User: The target is an AfsR/SARP family transcriptional regulator from Faecalibacterium sp.

Target sequence: MPLSASRSSGFGNFEIFVGGRALAFKRSKSKELLAYLVDRNGATCTNGEMLAVLWEDKPDTASLHSHLRNLIFDLSHTLEDAGVTGLLIRGRSTLALDTSKVDCDYYNFLRGSRSATNSYRGEYMTQYSWAEVTRSALRQQANVQKTASIPSYYVPPTGF

Starting minibinder: NRLLTVEEGLIAVGKSYVKLYEESPDLSQDEVRERLIEAVDGIKDQMSEENFEELKKMVLRNLKQRGKDLLYAVLKILVTAAIANEAAEAAAAQ

The two are predicted to dock like this:
């Protein structure tokens, strides 16, 4: 048996579940960082990108980079304490999610399976402003799937 | 003619943005920002003041947070789906 099975819910408020229980985060920014990595669907995120999303109104300073390093450390420890291993792929100045290690309703929706309409359960990641445009895109895509047309399957850009 | 919702405004601006990006992929982030402002301002009279300000804040925030390339990727999804929905509605009306 795998040490843990992780499931994420991107529709509605973002949550991640380990062993059927919602994972508790001591820092809301750690949860937000994980949500952003889920949104990026396995793409590599640079430190500058993560800073712009998490702290949009703050200048890019050495102090803010230090805060980001501490946040990544906190997220890693939260996942490890919950028995989740290998979910984060860390590079020198980058971070990505190993999407093969999570069952995600958002990813299932993007695949356009026959059960994809059952995956769309509410507005995408409602607590995060950086998700606003994606939320509108997914709403329109969900409507395509409901209106007699066979949906075109879209593969989100990875590696941006 | 009723006023556009924020989402309808986003679709309209998104169509302009997608066209701009595909025609001029080498524009700098600052140049893209200027052109995005022009596109948003161009539909101001079609929106309530409240919805217009919300749309403008949303698109500029997302350009700053995601950059021109990621914003294009997401807006392309939105615009493609919106055009498909419009076509399906037109076909049903025949």
């Amino acid at each position: 048996m795998p040490l843990s099975a992780s499931r994420s819910s991107g529709f509605g408020n973002f949550e991640i579940f380990v062993g059927g229980r919602a994972l508790a985060f001591k820092r809301s920014k750690s949860k937000e960082l994980l949500a952003y990595l889920v949104d990026r669907n396995g793409a590599t995120c640079t430190n500058g990108e993560m800073l712009a999303v998490l702290w949009e109104d703050k200048p890019d300073t050495a102090s803010l980079h230090s805060h980001l390093r501490n946040l990544i450390f906190d997220l890693s420890h939260t996942l490890e304490d919950a028995g989740v291993t290998g979910l984060l792929i860390r590079g020198r100045s980058t971070l990505a999610l190993d999407t093969s290690k999570v069952d995600c309703d958002y990813y299932n929706f993007l695949r356009g399976s026959r059960s994809a309409t059952n995956s769309y359960r509410g507005e995408y990641m409602t607590q995060y402003s950086w998700a606003e445009v994606t939320r509108s895109a997914l709403r329109q895509q969900a409507n395509v799937q409901k209106t007699a047309s066979i949906p075109s399957y879209y593969v989100p850009p990875t590696g941006f | 003619n009723r006023l556009l919702t924020v989402e309808e405004g986003l679709i309209a601006v998104g169509k302009s943005y997608v066209k701009l990006y595909e025609e001029s992929p080498d524009l700098s982030q600052d140049e893209v920002r200027e052109r995005l402002i022009e596109a948003v301002d161009g539909i101001k009279d079609q929106m309530s003041e409240e919805n217009f300000e919300e749309l403008k804040k949303m698109v500029l925030r997302n350009l700053k947070q995601r950059g021109k390339d990621l914003l294009y990727a997401v807006l392309k999804i939105l615009v493609t789906a919106a055009i498909a929905n419009e076509a399906a509605e037109a076909a049903a009306a025949q």

Reply: Every structure and binding outcome here is a prediction from modeled target–binder complexes, not a measurement.

User: What does K64->R + L78->I + A81->V do to the binder?

Reply: It is predicted to destabilize the complex greatly. In the starting design, K64 in binder helix 3 hydrogen-bonds to the backbone of target E56. In helix 4, L78 rests on target S136, A137 and Q140, and A81 on Q140 and Q141. Isoleucine and valine branch close to the backbone and might crowd this helix contact, but the candidate has no reliable pose, and no single substitution can be blamed.

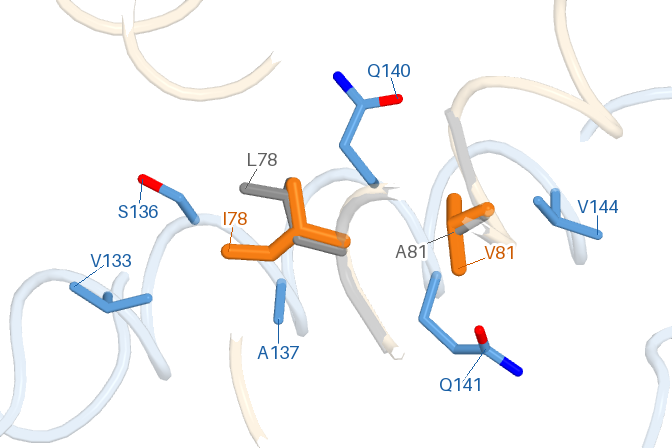
L78->I and A81->V overlaid on the starting pose near target S136, A137, Q140 and Q141, with old side chains gray, new ones orange and target residues blue. The close-ups each come from a single predicted structure, whose polar contacts are dashed; the discussion ignores those that don't recur across predictions.

User: How about E7->W + A81->W + A88->N?

Reply: Strong destabilization is predicted. E7, in binder helix 1, forms a salt bridge with target R139 and a hydrogen bond to Q140, while A88 only grazes target T147. Tryptophan removes the charge at 7 and adds considerable bulk at 81. Either could matter, but the model finds no dependable placement.

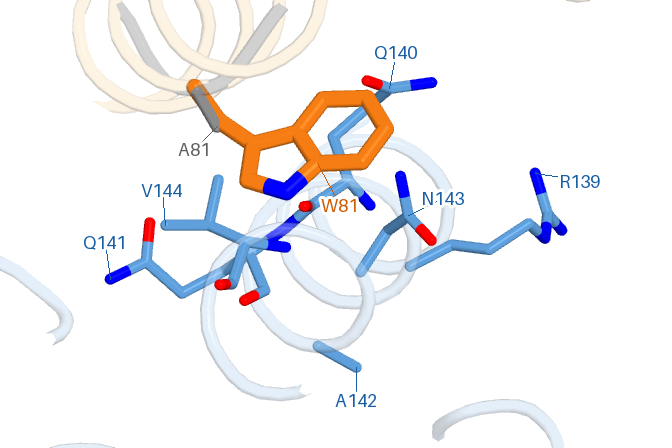
A81->W overlaid on the starting pose near target Q140, Q141 and V144.

User: And R61->Y + D69->E + V74->A?

Reply: This candidate is also predicted to destabilize the complex severely, leaving its pose uncertain. Binder R61 lies against target E56 and S129 and pairs with E132, a salt bridge tyrosine cannot make. Binder V74 covers target V133 and T134, where alanine offers less surface. D69 has no lasting target contact. Lost charge and lost packing are both plausible causes.

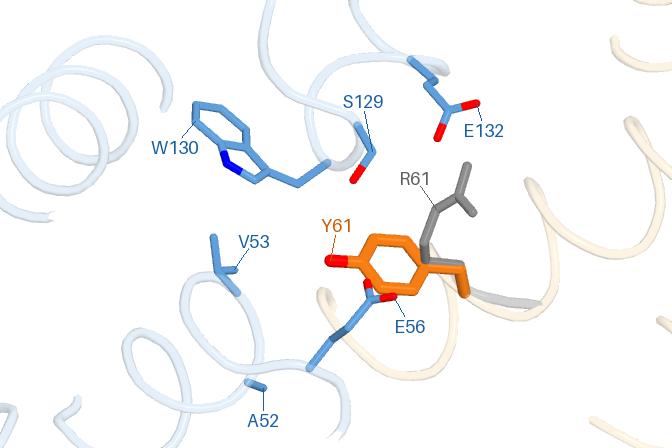
R61->Y overlaid on the starting pose near target E56, S129 and E132.

User: What about V74->I alone?

Reply: It is predicted to stabilize the complex, and it becomes the current lead. Isoleucine touches the same target residues as valine, V133 and T134, while binder I11 loses its contact with target Q140. The extra carbon may fill this largely nonpolar spot a little better, though no new contact explains the gain.

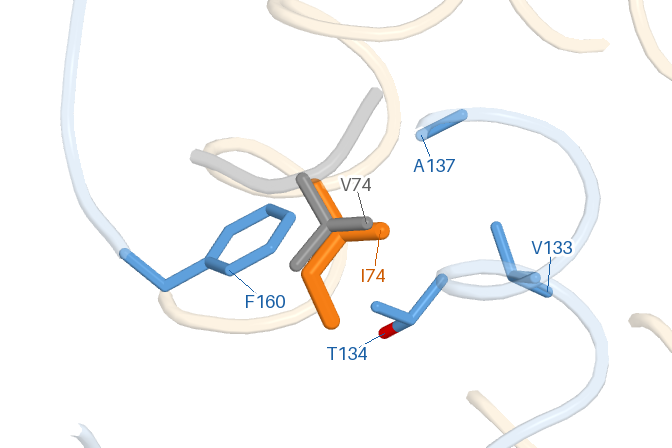
V74->I beside target V133, T134 and A137.

User: What happens with L10->W on that lead?

Reply: The prediction is a much less stable complex. Both side chains reach target V133 from binder helix 1, but with tryptophan, binder R61 leaves target S129, and binder Q65 stops packing against target E56 and W130. The large ring probably disturbs how neighboring helix 3 sits.

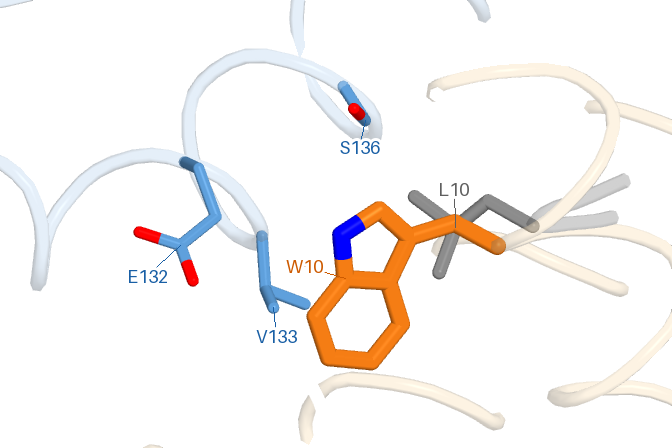
L10->W beside target E132, V133 and S136.

User: And K64->R + L78->R + N85->Q?

Reply: Together they are predicted to destabilize the complex heavily, and no trustworthy pose emerges. In the current lead, binder K64 also forms a salt bridge with target D57. N85, in binder helix 4, hydrogen-bonds to target Q140 and N143 and to the backbone of Q140 and V144. Glutamine may overshoot those partners, and arginine at 78 brings charge against target A137, but their effects cannot be separated.

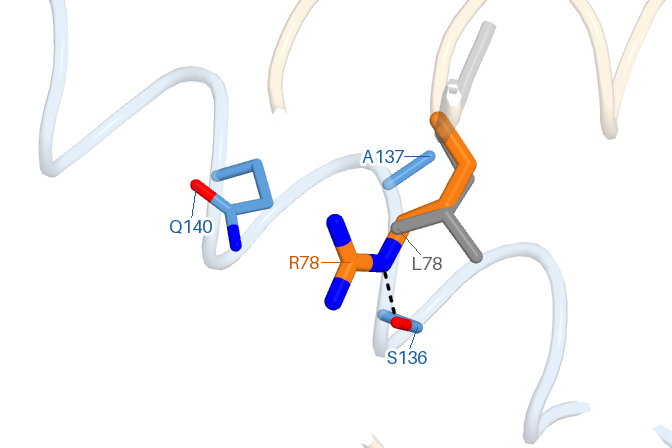
L78->R beside target S136, A137 and Q140.

User: How does Q65->N fare?

Reply: A large loss of stability is predicted. Q65, in binder helix 3, nestles against target V53, E56 and W130, with hydrogen bonds to E56, S129 and the V53 backbone. Asparagine retains only the V53 packing and adds a hydrogen bond from its backbone to target Y36. Binder R61 gains a salt bridge with target E56, but binder N62 and K64 lose hydrogen bonds. The shorter amide apparently cannot span the same partners.

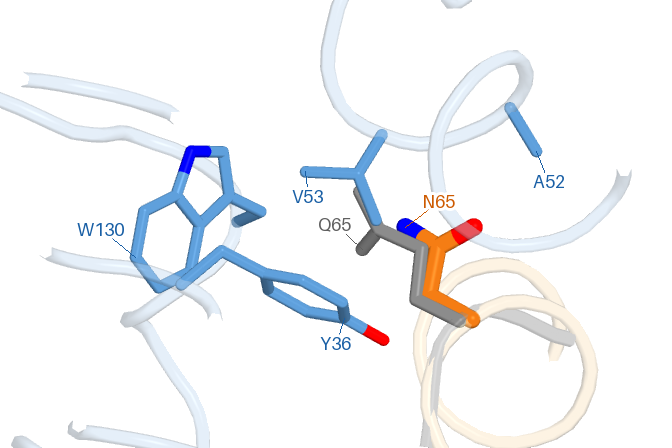
Q65->N near target Y36, V53 and W130, with the old binder overlaid on the new pose.

User: What does K64->E do?

Reply: It is predicted to destabilize the complex sharply. Lysine engages the backbone of target E56 and the charge of D57, whereas glutamate holds on to nothing. Binder R61 and N62 lose contacts too. Repulsion from this acidic stretch of the target is a likely reason.

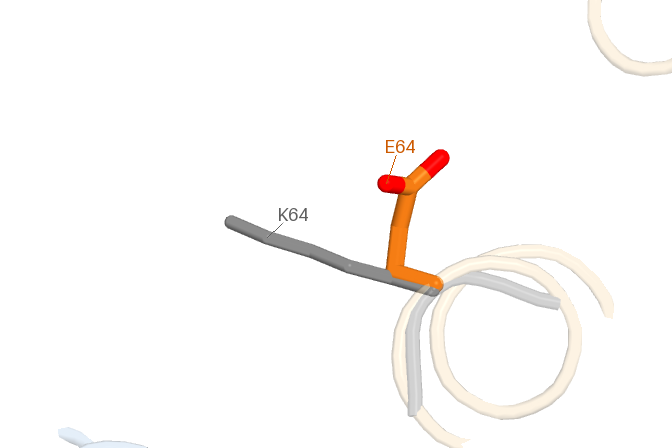
K64->E, with the old binder overlaid on the new pose and no target residue near enough to draw.

User: And A81->K?

Reply: The complex is predicted to be far less stable. Lysine keeps alanine's contacts with target Q140 and Q141 and adds V144, but binder N85 loses its hydrogen bond to target N143. Touching more of the target is not necessarily helpful: a small residue here probably lets the helices sit close.

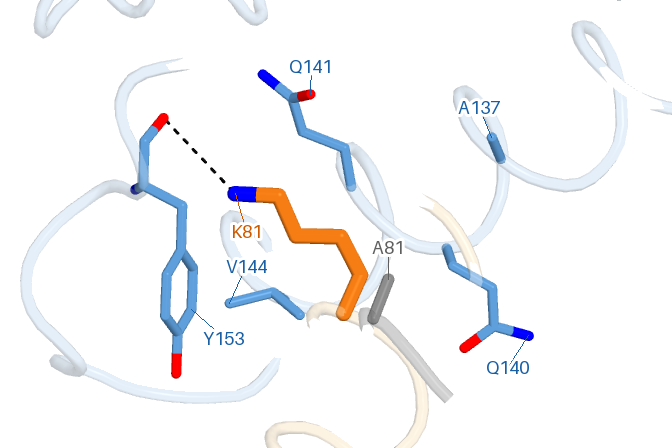
A81->K beside target Q140, Q141 and V144.

User: What about E7->P + L71->F + A88->D?

Reply: Severe destabilization is predicted, with no reliable binding arrangement. Proline cannot pair with target R139 as E7 does, and may distort binder helix 1. Phenylalanine enlarges binder L71, which rests on target V133, and aspartate puts a charge near target T147. Which matters most is unresolved.

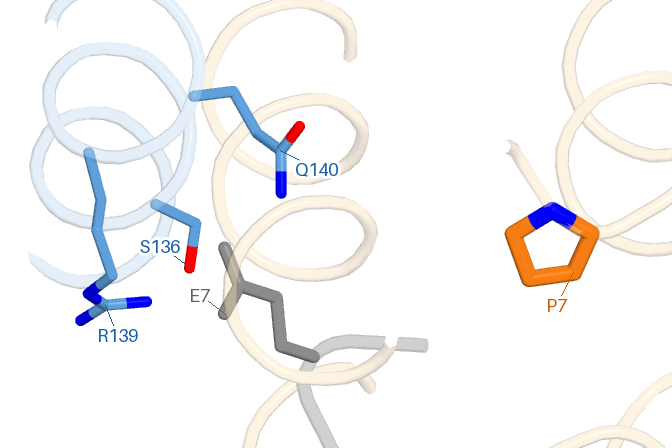
E7->P overlaid on the lead's pose near target S136, R139 and Q140.

User: How about Q65->M + L78->I + N85->E?

Reply: This set is predicted to destabilize the complex greatly. Methionine lies against target Y36, V53 and W130 but lacks glutamine's hydrogen bonds. Isoleucine keeps target S136 and A137 while missing Q140, and glutamate at 85 makes no lasting contact. Binder R61 also shifts its salt bridge from target E132 to E56. Losing hydrogen bonds at both 65 and 85 plausibly contributes, though neither is isolated here.

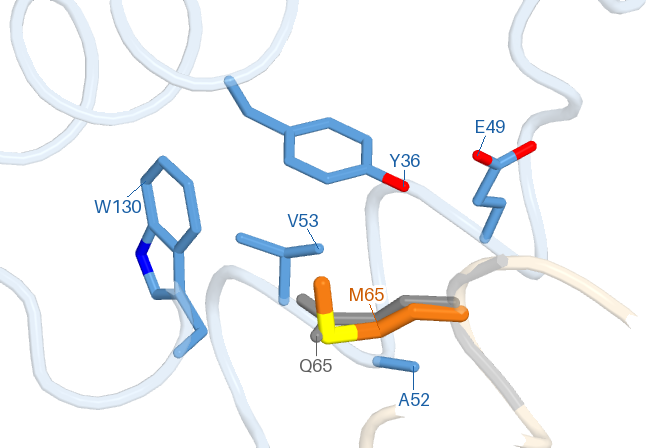
Q65->M near target Y36, V53 and W130, with the old binder overlaid on the new pose.

User: What does A88->S change?

Reply: Predicted stability is essentially unchanged, so the current lead stays. Serine, like alanine, only brushes target T147, and a new contact between binder D69 and target F160 brings no evident benefit. This edge of helix 4 seems to tolerate a small polar group.

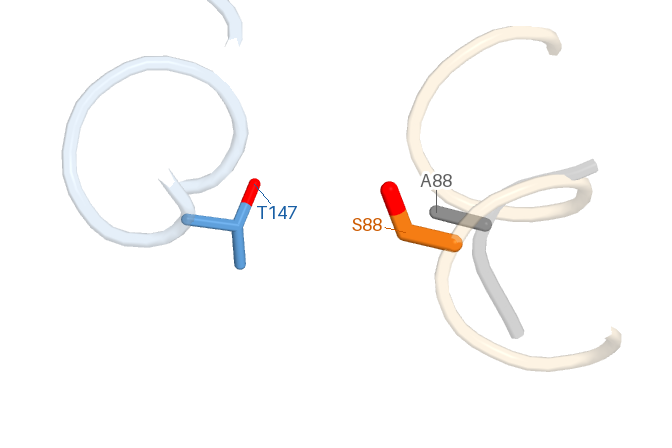
A88->S beside target T147.

User: And E7->D + Q65->E + A84->T?

Reply: They are predicted to destabilize the complex strongly, and the pose is unresolved. Aspartate shortens the binder's reach toward target R139. Glutamate at 65 replaces a hydrogen-bond donor with a negative charge beside target E56, and threonine enlarges binder A84, which skims target V144. Repulsion at 65 is a reasonable but unproven explanation.

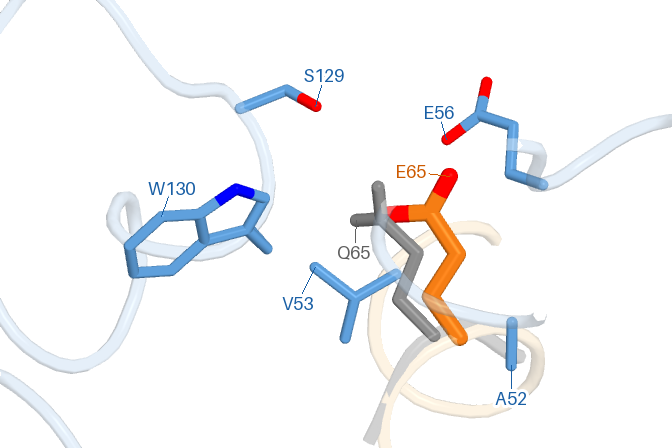
Q65->E overlaid on the lead's pose near target V53, E56, S129 and W130.

User: What about A82->M?

Reply: It is predicted to destabilize the complex, though less drastically. Either side chain hardly meets target Q140 from binder helix 4. With methionine, binder E7 stops packing against target R139, and binder N85 loses its hydrogen bond to N143, suggesting that the bulk nudges nearby residues out of place.

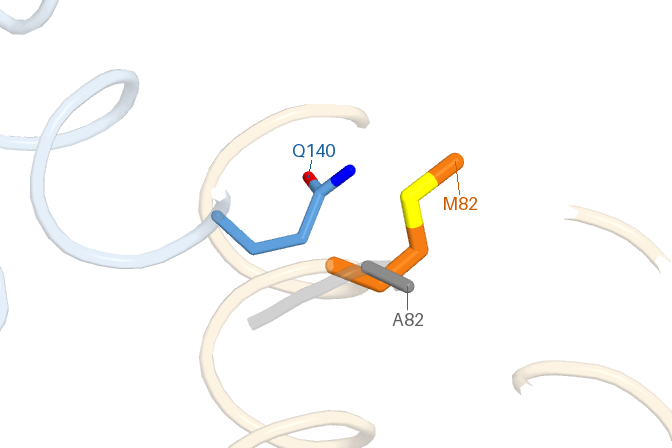
A82->M beside target Q140.

User: How does L78->W do?

Reply: A major drop in stability is predicted, with no credible pose. Leucine fits against target S136, A137 and Q140, and tryptophan is probably too large for that space between helices. Since this substitution comes alone, it shows that position 78 is sensitive in the model.

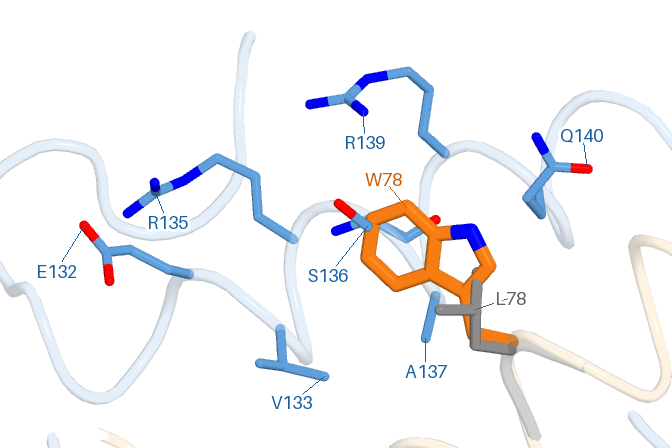
L78->W overlaid on the lead's pose near target S136, A137 and Q140.

User: And L70->N + I74->V + A91->E?

Reply: This candidate is predicted to stabilize the complex and becomes the current lead. At position 70 in binder helix 4, asparagine keeps leucine's contact with target R40 and adds a hydrogen bond to the backbone of target F160. The restored V74 touches target V133 but not T134, and position 91 stays clear of the target. Binder Y21 now meets target F160 and binder K64 meets A52, while binder E7 loses its hydrogen bond to target Q140. Securing the F160 loop may explain the gain, but no substitution can take sole credit.

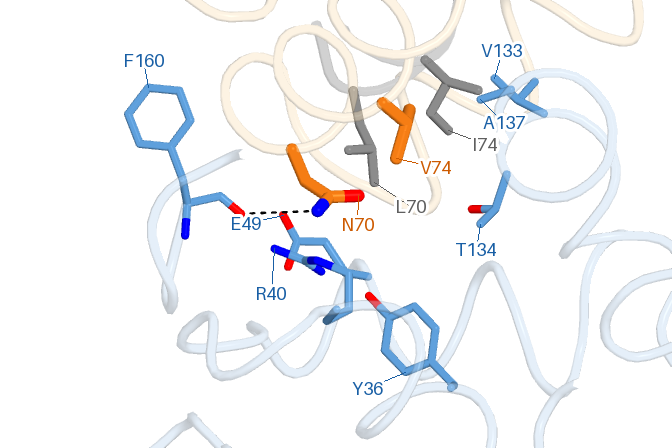
L70->N and I74->V near target R40, V133, T134 and F160.

User: Which design is best overall, and what does this target want?

Reply: That last candidate is best. It differs from the start only by L70->N + A91->E and is predicted to form a far more stable complex, with a confidently modeled interface.

Final sequence: NRLLTVEEGLIAVGKSYVKLYEESPDLSQDEVRERLIEAVDGIKDQMSEENFEELKKMVLRNLKQRGKDNLYAVLKILVTAAIANEAAEAEAAQ

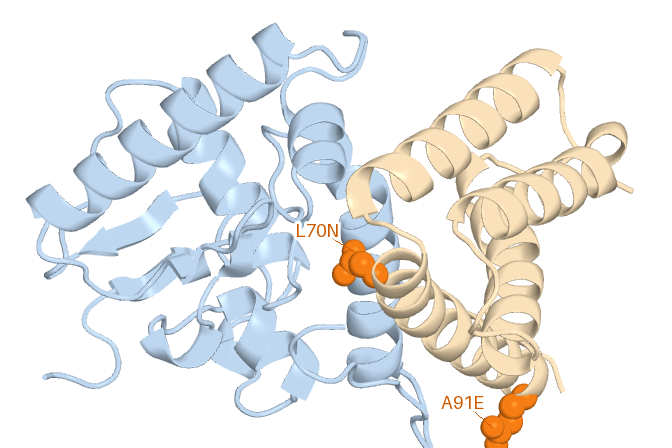
The final complex, with the target pale blue, the binder pale orange and side chains differing from the start as orange spheres.

The predictions favor a closely fitted nonpolar center. Binder L10, M58, V74 and L75 gather on target V133, with either valine or isoleucine acceptable at 74. Binder L78 and the small A81 lie along target S136 to Q141. Binder Y21, Y72, A73, K76, I77 and T80 cover the target loop around Y153 to F160, although these positions were never varied.

Around that center, the favored designs match charges and hydrogen bonds. Binder E7 faces target R139, binder R61 faces E56 and E132, and binder R66 faces D39. Lysine suits binder position 64, glutamine 65, and asparagine 85 and possibly 70.

The predictions disfavor tryptophan at binder positions 10 and 78, long side chains at 81 and 82, negative charge at 64 and a shortened side chain at 65.